An arginine projects from a strand of the target, a DUF1934 domain-containing protein from Lactobacillaceae, placing a positive charge among the methionines, leucines and tyrosines of the binding site. The starting design, a 67-residue minibinder with three helices, met this site mainly through helix 1 and the loop after it.

Target sequence: MSTGTDILITLQTFTKQDGEISKYDRKFEGQLFQMGNSIYLRYTEDDDKQEKAVVTFKINNNGGIQLTRKSKEMRMQLFFENNKRVSATYRTPYGEIPIETVTPLLSVNISDFPLVGTVNIDYFLYSGGNLLGEYKIRLQFSV

Starting binder: MLSKEERELLFKFILVLAQYVHRSEKEIREELAKIEEELRKLRKAAGKDDFDERKIFKEFHRRLLEQ

In silico complex, binder last:
Amino acid sequence: MSTGTDILITLQTFTKQDGEISKYDRKFEGQLFQMGNSIYLRYTEDDDKQEKAVVTFKINNNGGIQLTRKSKEMRMQLFFENNKRVSATYRTPYGEIPIETVTPLLSVNISDFPLVGTVNIDYFLYSGGNLLGEYKIRLQFSV
Amino acid sequence: MLSKEERELLFKFILVLAQYVHRSEKEIREELAKIEEELRKLRKAAGKDDFDERKIFKEFHRRLLEQ
């Protein structure tokens, strides 16, 4: 029932902070698994320097998405609910940073045969009422 | 007490931390280290020898939230 499936993940991200725009393109080998009523997309980001972060997209049956990026020293957990301001947690060696998301675009499409899908998220981050930036996630996966 | 220049560096620090979901930890750590070095130099030049970066960042965070 809840078995992991190896997937290939293509991830494009867009970041706009303080007028500066950045775009990132990454490819990962990851896994898809279903636990309860949620679908999980998980991959490990590492480089030649052996630093690793585990990234998990938890797609809830109500349409909400939880994104967790966890490494040895840092853990950021974001919650995305369409057009809702949602509190999040971000733990760092310097303390916990209170952040919130506002998500104007949240779209998930997953097909079973073949197993492919997309996850699209546009969001803003705030801390203490201050806009930190605008971000876009474009994730595609396939078997 | 935090000077204007110190507050600007600490806000930059928070902006770099906010990129963590989208950037490698190595890139984040390299950027944070540059800001920490600039902050250390600025505080030393101002005669502030009791330097604890984590304590200073925590105090800045607390003040940011109170606004």
């Amino acid at each position: 029932m809840s078995t992991g499936t190896d997937i290939l993940i293509t991830l494009q991200t867009f970041t706009k902070q303080d007028g500066e725009i950045s775009k990132y393109d990454r490819k990962f080998e990851g896994q898809l698994f279903q636990m309860g009523n949620s679908i999980y997309l998980r991959y490990t980001e590492d480089d030649d320097k052996q630093e690793k972060a585990v990234v998990t997209f938890k797609i809830n049956n109500n349409g909400g998405i939880q994104l967790t990026r966890k490494s040895k020293e840092m853990r950021m957990q974001l919650f995305f609910e369409n057009n809702k301001r949602v509190s999040a947690t971000y733990r760092t060696p310097y303390g916990e940073i209170p952040i919130e998301t506002v998500t104007p675009l949240l779209s998930v499409n997953i097909s079973d045969f073949p197993l492919v899908g997309t996850v699209n998220i546009d969001y803003f981050l705030y801390s203490g009422g201050n806009l930190l930036g605008e971000y876009k996630i474009r994730l595609q996966f396939s078997v | 007490m935090l000077s204007k220049e110190e507050r600007e560096l600490l806000f930059k620090f928070i902006l770099v931390l906010a990129q963590y979901v989208h950037r490698s930890e190595k890139e984040i750590r390299e950027e944070l280290a540059k800001i920490e070095e600039e902050l250390r130099k600025l505080r030393k030049a101002a005669g502030k020898d009791d330097f604890d970066e984590r304590k200073i960042f925590k105090e800045f965070h607390r003040r940011l939230l109170e606004q």

All structures and outcomes were computational predictions, not measurements. Each step made substitutions in the binder and was compared with the baseline, the best design up to that point.

## Step 1: p.Arg29Asn + p.Lys58Ser

With p.Arg29Asn + p.Lys58Ser, the binder was predicted to bind about as before, so the starting design remained the baseline. In helix 2, Arg29 had only grazed target Glu51 and Glu73, and Asn29 grazed target Met74. In helix 3, lysine and serine alike hardly reached target Tyr94. There was apparently little to lose.

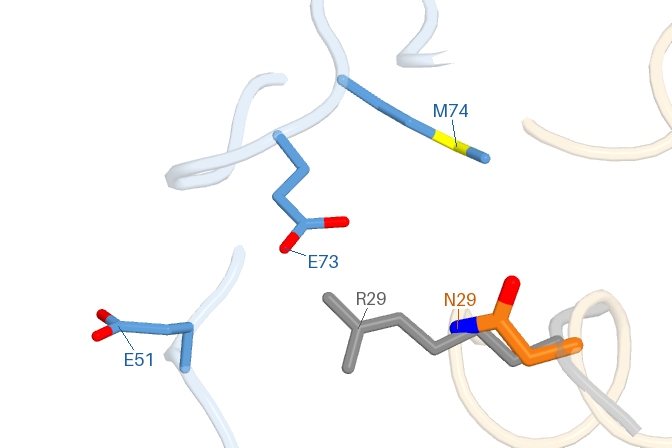
The p.Arg29Asn substitution, with the old side chain in gray, the new one in orange and target Glu51, Glu73 and Met74 in blue. These views use one predicted model apiece and draw its polar contacts as dashes; some don't hold up in repeat predictions, and the text doesn't count them.

## Step 2: p.Gln19Ser + p.Leu65Tyr

The computed effect of p.Gln19Ser + p.Leu65Tyr was neutral, and the pair was set aside. In helix 1, the shorter serine gave up a hydrogen bond and packing with target Gln17. In helix 3, tyrosine lay against target Pro98 as leucine had. The lost hydrogen bond seemed dispensable, unless the tyrosine compensated.

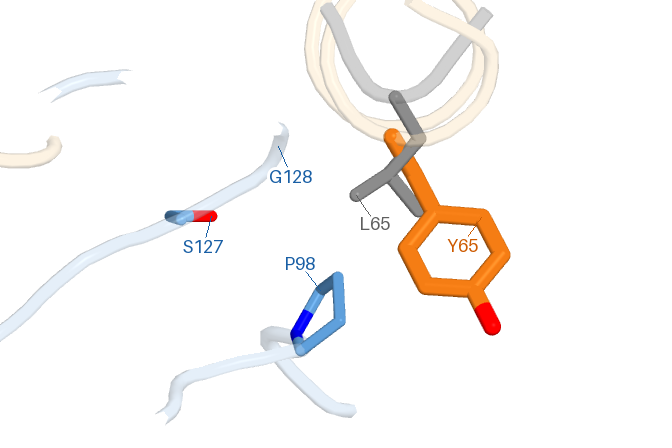
Close-up of p.Leu65Tyr with target Pro98, Ser127 and Gly128.

## Step 3: p.Tyr20Arg

The p.Tyr20Arg variant performed worse than the baseline in the prediction and was dropped. At the end of helix 1, Tyr20 had packed against target Arg69, Met74, Met76 and Tyr90 and hydrogen-bonded to target Ser71. The arginine could not be placed reliably, so its contacts were unknown. Losing the ring and bringing a positive charge near target Arg69 were plausible costs.

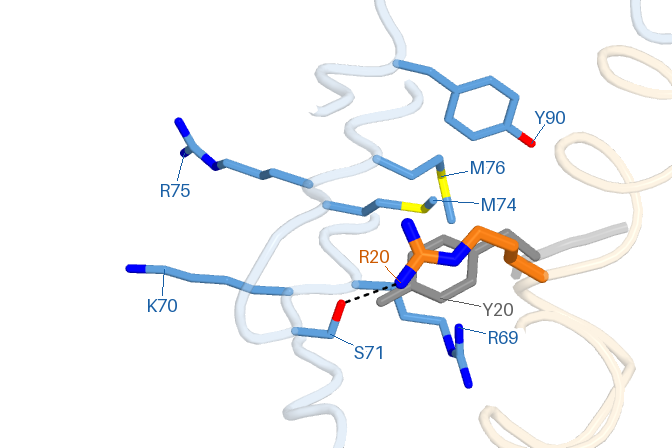
Close-up of p.Tyr20Arg with target Arg69, Ser71, Met74, Met76 and Tyr90.

## Step 4: p.Val21Met + p.His61Met

With p.Val21Met + p.His61Met, the binder was predicted to bind more tightly, and both were carried forward. In the loop, Val21 had touched target Met76 and Leu78. The longer, flexible methionine also packed against target Leu67 and Arg69, though it lost a backbone hydrogen bond to the latter. In helix 3, Met61 kept histidine's contact with target Ile97 and added Pro98, while binder His22 gained target Thr15. Broader nonpolar packing probably helped, but neither substitution was tested alone.

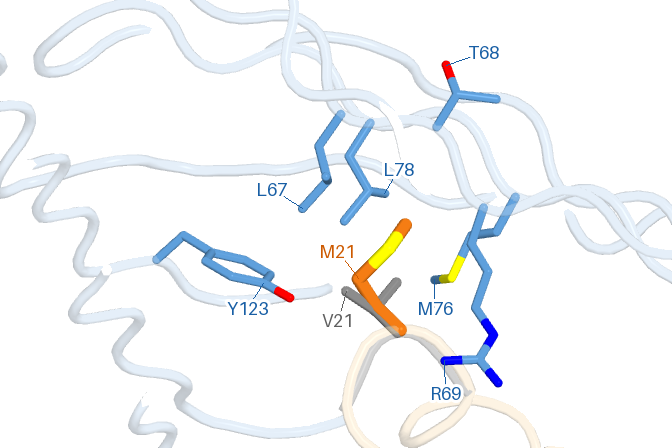
Close-up of p.Val21Met with target Leu67, Arg69, Met76 and Leu78.

## Step 5: p.Glu53Met

The modelled effect of p.Glu53Met was favorable, and it joined the baseline. Glu53 in helix 3 had made no consistent contact, whereas methionine settled against target Tyr94. Binder Phe13, Arg54 and Phe57 already touched that loop tyrosine, and a nonpolar, sulfur-containing side chain likely suited its ring better than a carboxylate did.

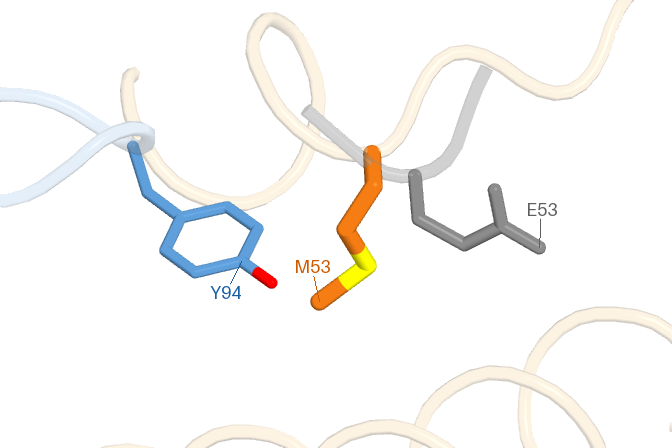
Close-up of p.Glu53Met with target Tyr94.

## Step 6: p.Leu15Lys + p.Gln67Arg

The p.Leu15Lys + p.Gln67Arg variant was predicted to perform on par with the baseline and was not kept. In helix 1, Lys15 lost leucine's backbone hydrogen bond to target Gln17 but packed against Gln17 and Leu132, perhaps through its hydrocarbon stem. Binder Phe11 gained target Asn130. The terminal residue merely exchanged a glancing contact with target Asn130 for one with Gly128.

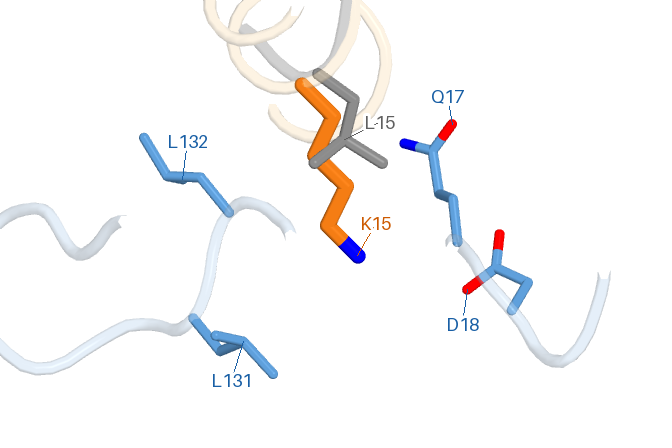
Close-up of p.Leu15Lys with target Gln17, Asp18 and Leu132.

## Step 7: p.Ile14Leu + p.Glu25Asp

With p.Ile14Leu + p.Glu25Asp, predicted binding tightened, and both entered the baseline. In helix 1, Leu14 retained target Leu132 and added Ile97. In helix 2, Glu25 had sat near the like charge of target Glu51. The shorter aspartate instead formed a salt bridge with target Arg69, keeping the hydrogen bond to Ser71. Binder Leu15 also gained packing against target Gln17 and Asp18. Better charge pairing, better packing or both could have been responsible.

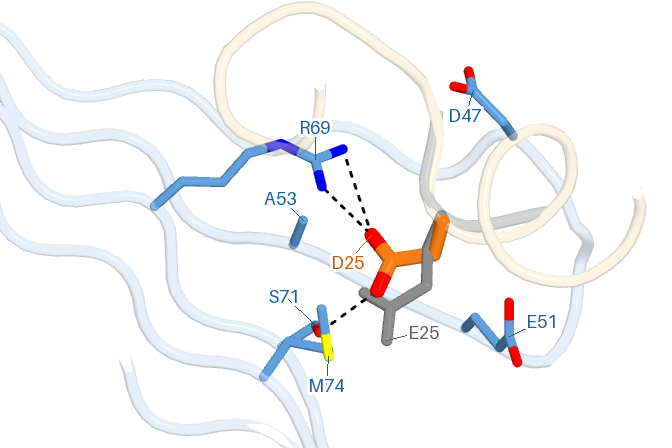
Close-up of p.Glu25Asp with target Glu51, Arg69 and Ser71.

## Step 8: p.Ala18Leu

The p.Ala18Leu substitution had no clear computed effect and was left out. In helix 1, alanine had touched target Leu132 and made a backbone hydrogen bond to Tyr135. Leucine lost that bond but added target Tyr90 and Leu125. Other contacts rearranged, with binder Leu15 losing target Asp18 and Leu132, so gains and losses may have cancelled.

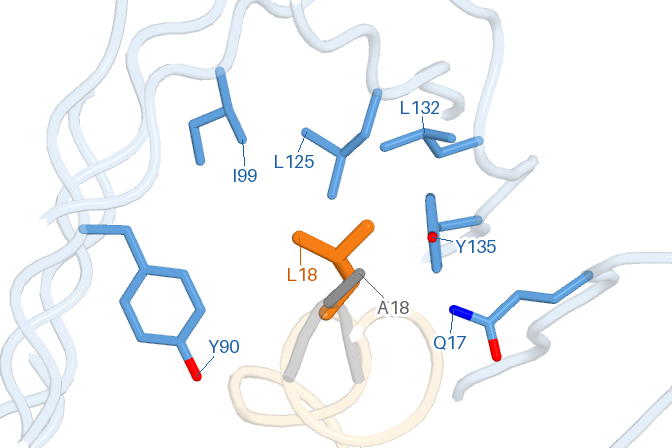
Close-up of p.Ala18Leu with target Tyr90, Leu125, Leu132 and Tyr135.

## Step 9: p.Leu15Thr + p.His22Gln

The p.Leu15Thr + p.His22Gln variant roughly matched the baseline in the prediction and was not adopted. Of leucine's partners, Thr15 kept only target Gln17. In the loop, His22 had packed against target Thr13, Tyr135 and Ile137 and hydrogen-bonded to Tyr123. Glutamine preserved all but the Ile137 contact and added hydrogen bonds, including to the backbone of target Phe14 and Lys136. Its amide appeared able to fill histidine's polar role.

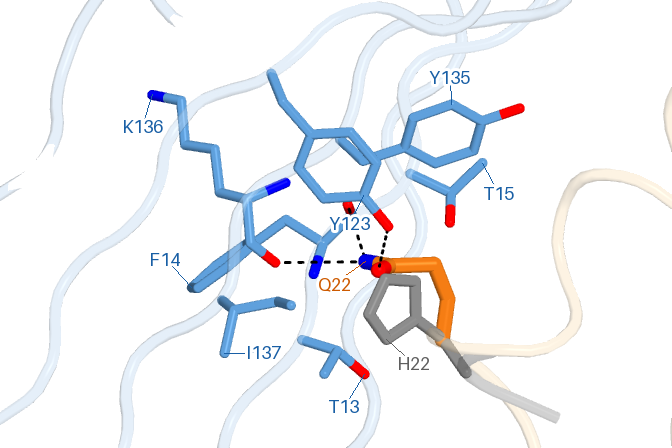
Close-up of p.His22Gln with target Thr13, Phe14, Tyr123, Tyr135 and Lys136.

## Step 10: p.Leu17Phe + p.Met21Leu

With p.Leu17Phe + p.Met21Leu, the binder was predicted to bind more loosely, and the baseline stood. In helix 1, Phe17 kept target Tyr90 and Ile97 and added Met74, Thr92 and Tyr94, while binder Leu21 lost target Thr68. Hydrogen bonds from binder Ala18 to target Tyr135 and from binder Tyr20 to the target Ser71 backbone disappeared. The larger ring or the branched leucine may have unsettled its neighbors.

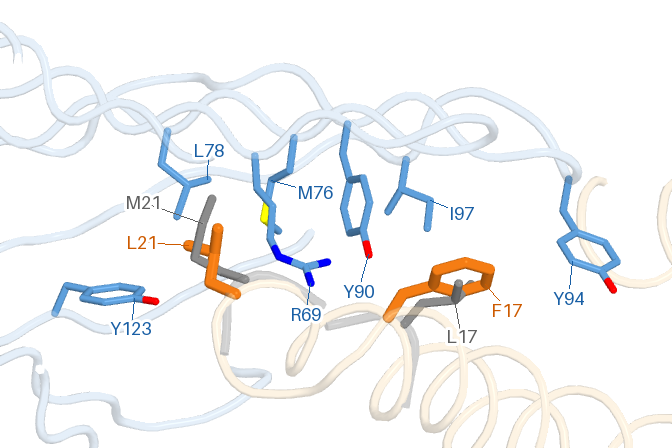
Close-up of p.Leu17Phe + p.Met21Leu with target Met76, Leu78, Tyr90, Tyr94 and Ile97.

## Step 11: p.Arg23Pro + p.Asp25Thr

The computed effect of p.Arg23Pro + p.Asp25Thr was strongly unfavorable, and both were discarded. In the loop, Pro23 still touched target Tyr24 but lost the backbone hydrogen bond to Arg69. Binder Thr25 kept neither the salt bridge to target Arg69 nor the bond to Ser71, and binder Met21 also lost Arg69. Restricting the backbone and removing the negative charge may together have disengaged the binder from this arginine.

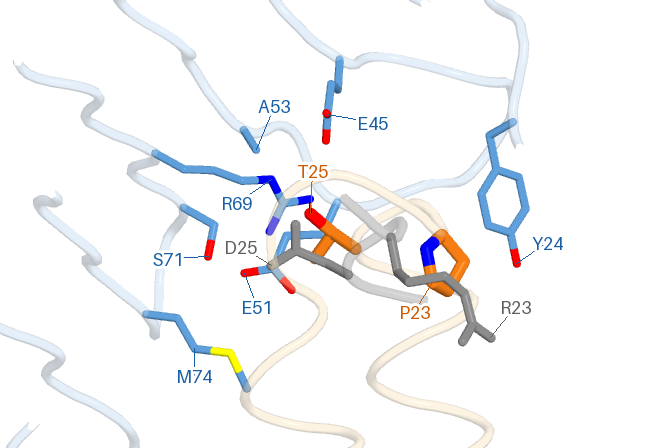
Close-up of p.Arg23Pro + p.Asp25Thr with target Tyr24, Arg69 and Ser71.

## Step 12: p.His22Phe + p.Ser24Tyr

The p.His22Phe + p.Ser24Tyr variant was predicted to perform far worse than the baseline and was dropped. Lacking histidine's nitrogens, Phe22 lost the hydrogen bond to target Tyr123 and packed against Leu67, Met76, Tyr123 and Tyr135. Binder position 24 moved from target Asp47 to Glu51, and the binder as a whole shifted. One or both of the larger rings probably fitted the loop's original position poorly.

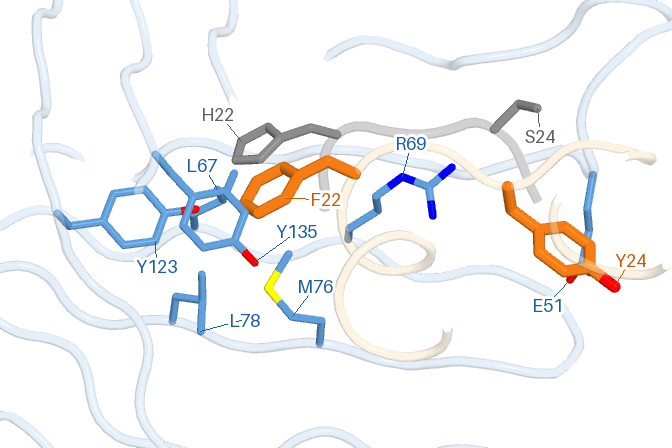
Close-up of p.His22Phe + p.Ser24Tyr with target Glu51, Leu67, Met76, Tyr123 and Tyr135.

## Step 13: p.Tyr20Asp + p.His22Lys

With p.Tyr20Asp + p.His22Lys, predicted binding was much looser, and neither was kept. Asp20 only brushed target Met76, forfeiting tyrosine's packing and hydrogen bonds. Lys22 left histidine's partners for target Thr15, Ser22 and Tyr24, and binder Met21 lost target Leu78. Two well-connected side chains had gone at once, so the cost could not be divided between them.

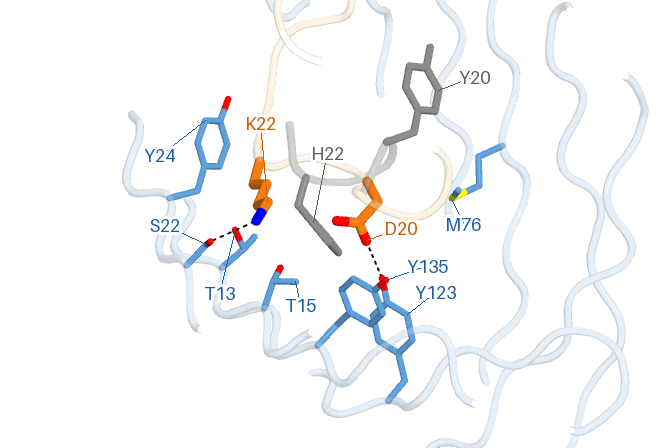
Close-up of p.Tyr20Asp + p.His22Lys with target Thr15, Ser22, Tyr24, Met76 and Tyr123.

## Step 14: p.His22Val + p.Arg29Met

The modelled effect of p.His22Val + p.Arg29Met was unfavorable, leaving the baseline unchanged. Val22 kept target Tyr135 and made a backbone hydrogen bond to Arg69, but lost Thr13, Ile137 and the bond to Tyr123. In this baseline, binder Arg29 formed a salt bridge with target Glu51, whereas methionine only skimmed target Met74. Either polar loss could have mattered.

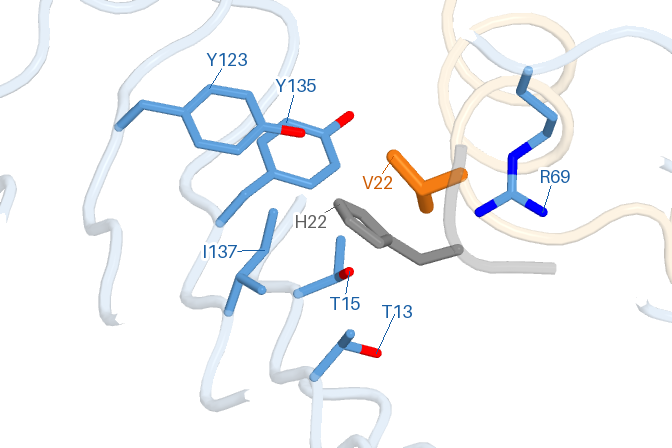
Close-up of p.His22Val with target Thr13, Arg69, Tyr123, Tyr135 and Ile137.

## Step 15: p.Leu15Val + p.Leu17Val

The p.Leu15Val + p.Leu17Val variant fell below the baseline in the prediction and was set aside. Val15 still packed against target Gln17 and Leu132, but Val17 scarcely reached target Tyr90 and Ile97 and lost the backbone hydrogen bond to Tyr90. Since binder position 15 had tolerated other residues, shortening position 17 was the likelier cause, though it was not isolated.

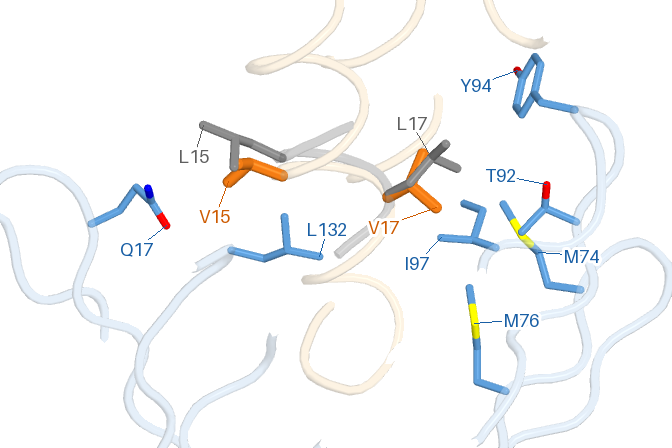
Close-up of p.Leu15Val + p.Leu17Val with target Gln17, Met76, Thr92, Ile97 and Leu132.

## Step 16: p.Leu17Tyr + p.Met21Thr

With p.Leu17Tyr + p.Met21Thr, the binder was expected to bind far more loosely, and the pair was discarded. Tyr17 packed as broadly as phenylalanine had, but without the backbone hydrogen bond to target Tyr90. Binder Thr21 gained a hydrogen bond to target Tyr123 while losing Thr68 and Arg69. A short polar residue may have suited this largely nonpolar patch poorly, and the bulk of Tyr17 may also have contributed.

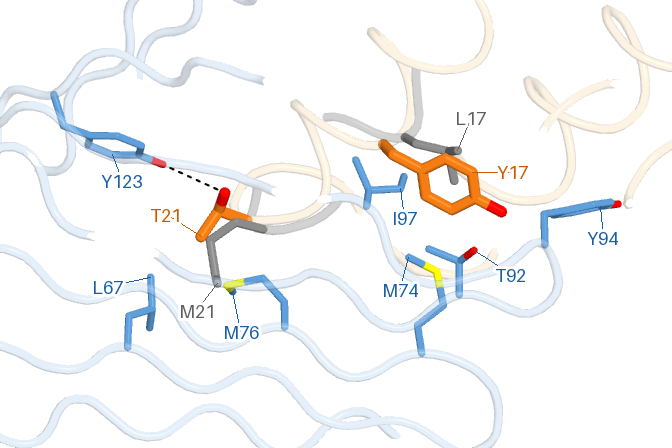
Close-up of p.Leu17Tyr + p.Met21Thr with target Leu67, Met76, Tyr94, Ile97 and Tyr123.

## Step 17: p.Tyr20Arg + p.Lys26Arg

The p.Tyr20Arg + p.Lys26Arg pair was computed to be unfavorable and was not adopted. Arg20 retained target Met74, Tyr90 and a hydrogen bond to Ser71, but lost Met76 and set its charge beside Arg69. In helix 2, Arg26 made a backbone hydrogen bond to target Asp47, where lysine had made only faint contacts. As in step 3, charge repulsion and the missing ring were likely explanations.

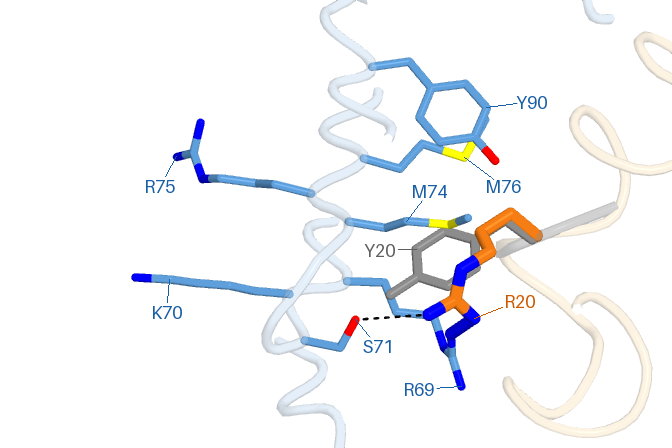
Close-up of p.Tyr20Arg with target Arg69, Ser71, Met74, Met76 and Tyr90.

## Step 18: p.Phe13Ile + p.Gln19Glu

The p.Phe13Ile + p.Gln19Glu variant was predicted to perform level with the baseline and was not kept. In helix 1, isoleucine preserved the contact with target Tyr94, suggesting that a ring was not required. Binder Glu19 still packed against target Gln17 but moved its hydrogen bond to Thr15. Contacts were gained and lost elsewhere without an evident net effect.

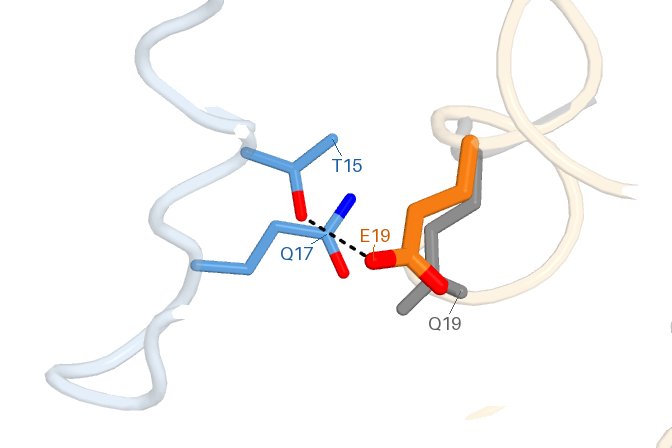
Close-up of p.Gln19Glu with target Thr15 and Gln17.

## The resulting design

The best design was the baseline set in step 7, carrying p.Ile14Leu + p.Val21Met + p.Glu25Asp + p.Glu53Met + p.His61Met. It was predicted to be far better than the start, with a confidently modelled interface.

Final binder: MLSKEERELLFKFLLVLAQYMHRSDKEIREELAKIEEELRKLRKAAGKDDFDMRKIFKEFMRRLLEQ

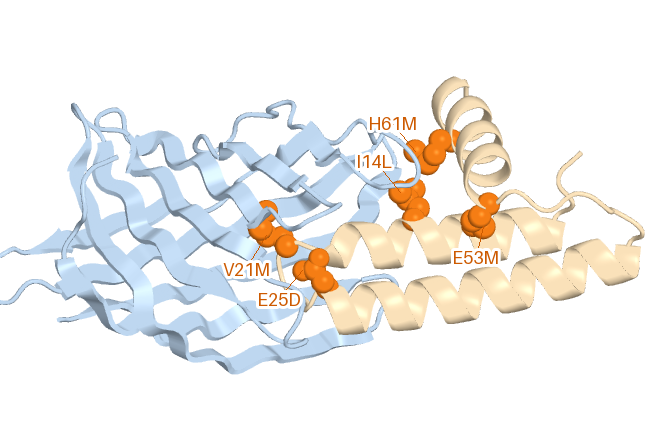
The final complex, with the target in pale blue, the binder in pale orange and the side chains that differ from the start as orange spheres.

## What the predictions favored

The predictions favored a binder that surrounded target Arg69 using the end of helix 1 and the stretch after it. That meant tyrosine at binder position 20 for packing and hydrogen bonds, a long nonpolar methionine at 21, a backbone hydrogen bond from 23 and aspartate at 25 for the salt bridge. Binder position 22 suited histidine or glutamine, both able to hydrogen-bond to target Tyr123.

Across target Tyr90, Tyr94, Ile97 and Leu132, they favored medium-sized nonpolar side chains: leucine at binder positions 14 and 17, and methionine at 53, the only gain traced to a single substitution. Binder positions 13, 15, 18, 19, 58, 65 and 67 tolerated some change.

The clearest thing to avoid was arginine at binder position 20. On the evidence of paired substitutions only, the predictions also disfavored aspartate at 20, valine or an aromatic residue at 17, leucine or threonine at 21, phenylalanine, lysine or valine at 22, and proline at 23 combined with loss of the acid at 25.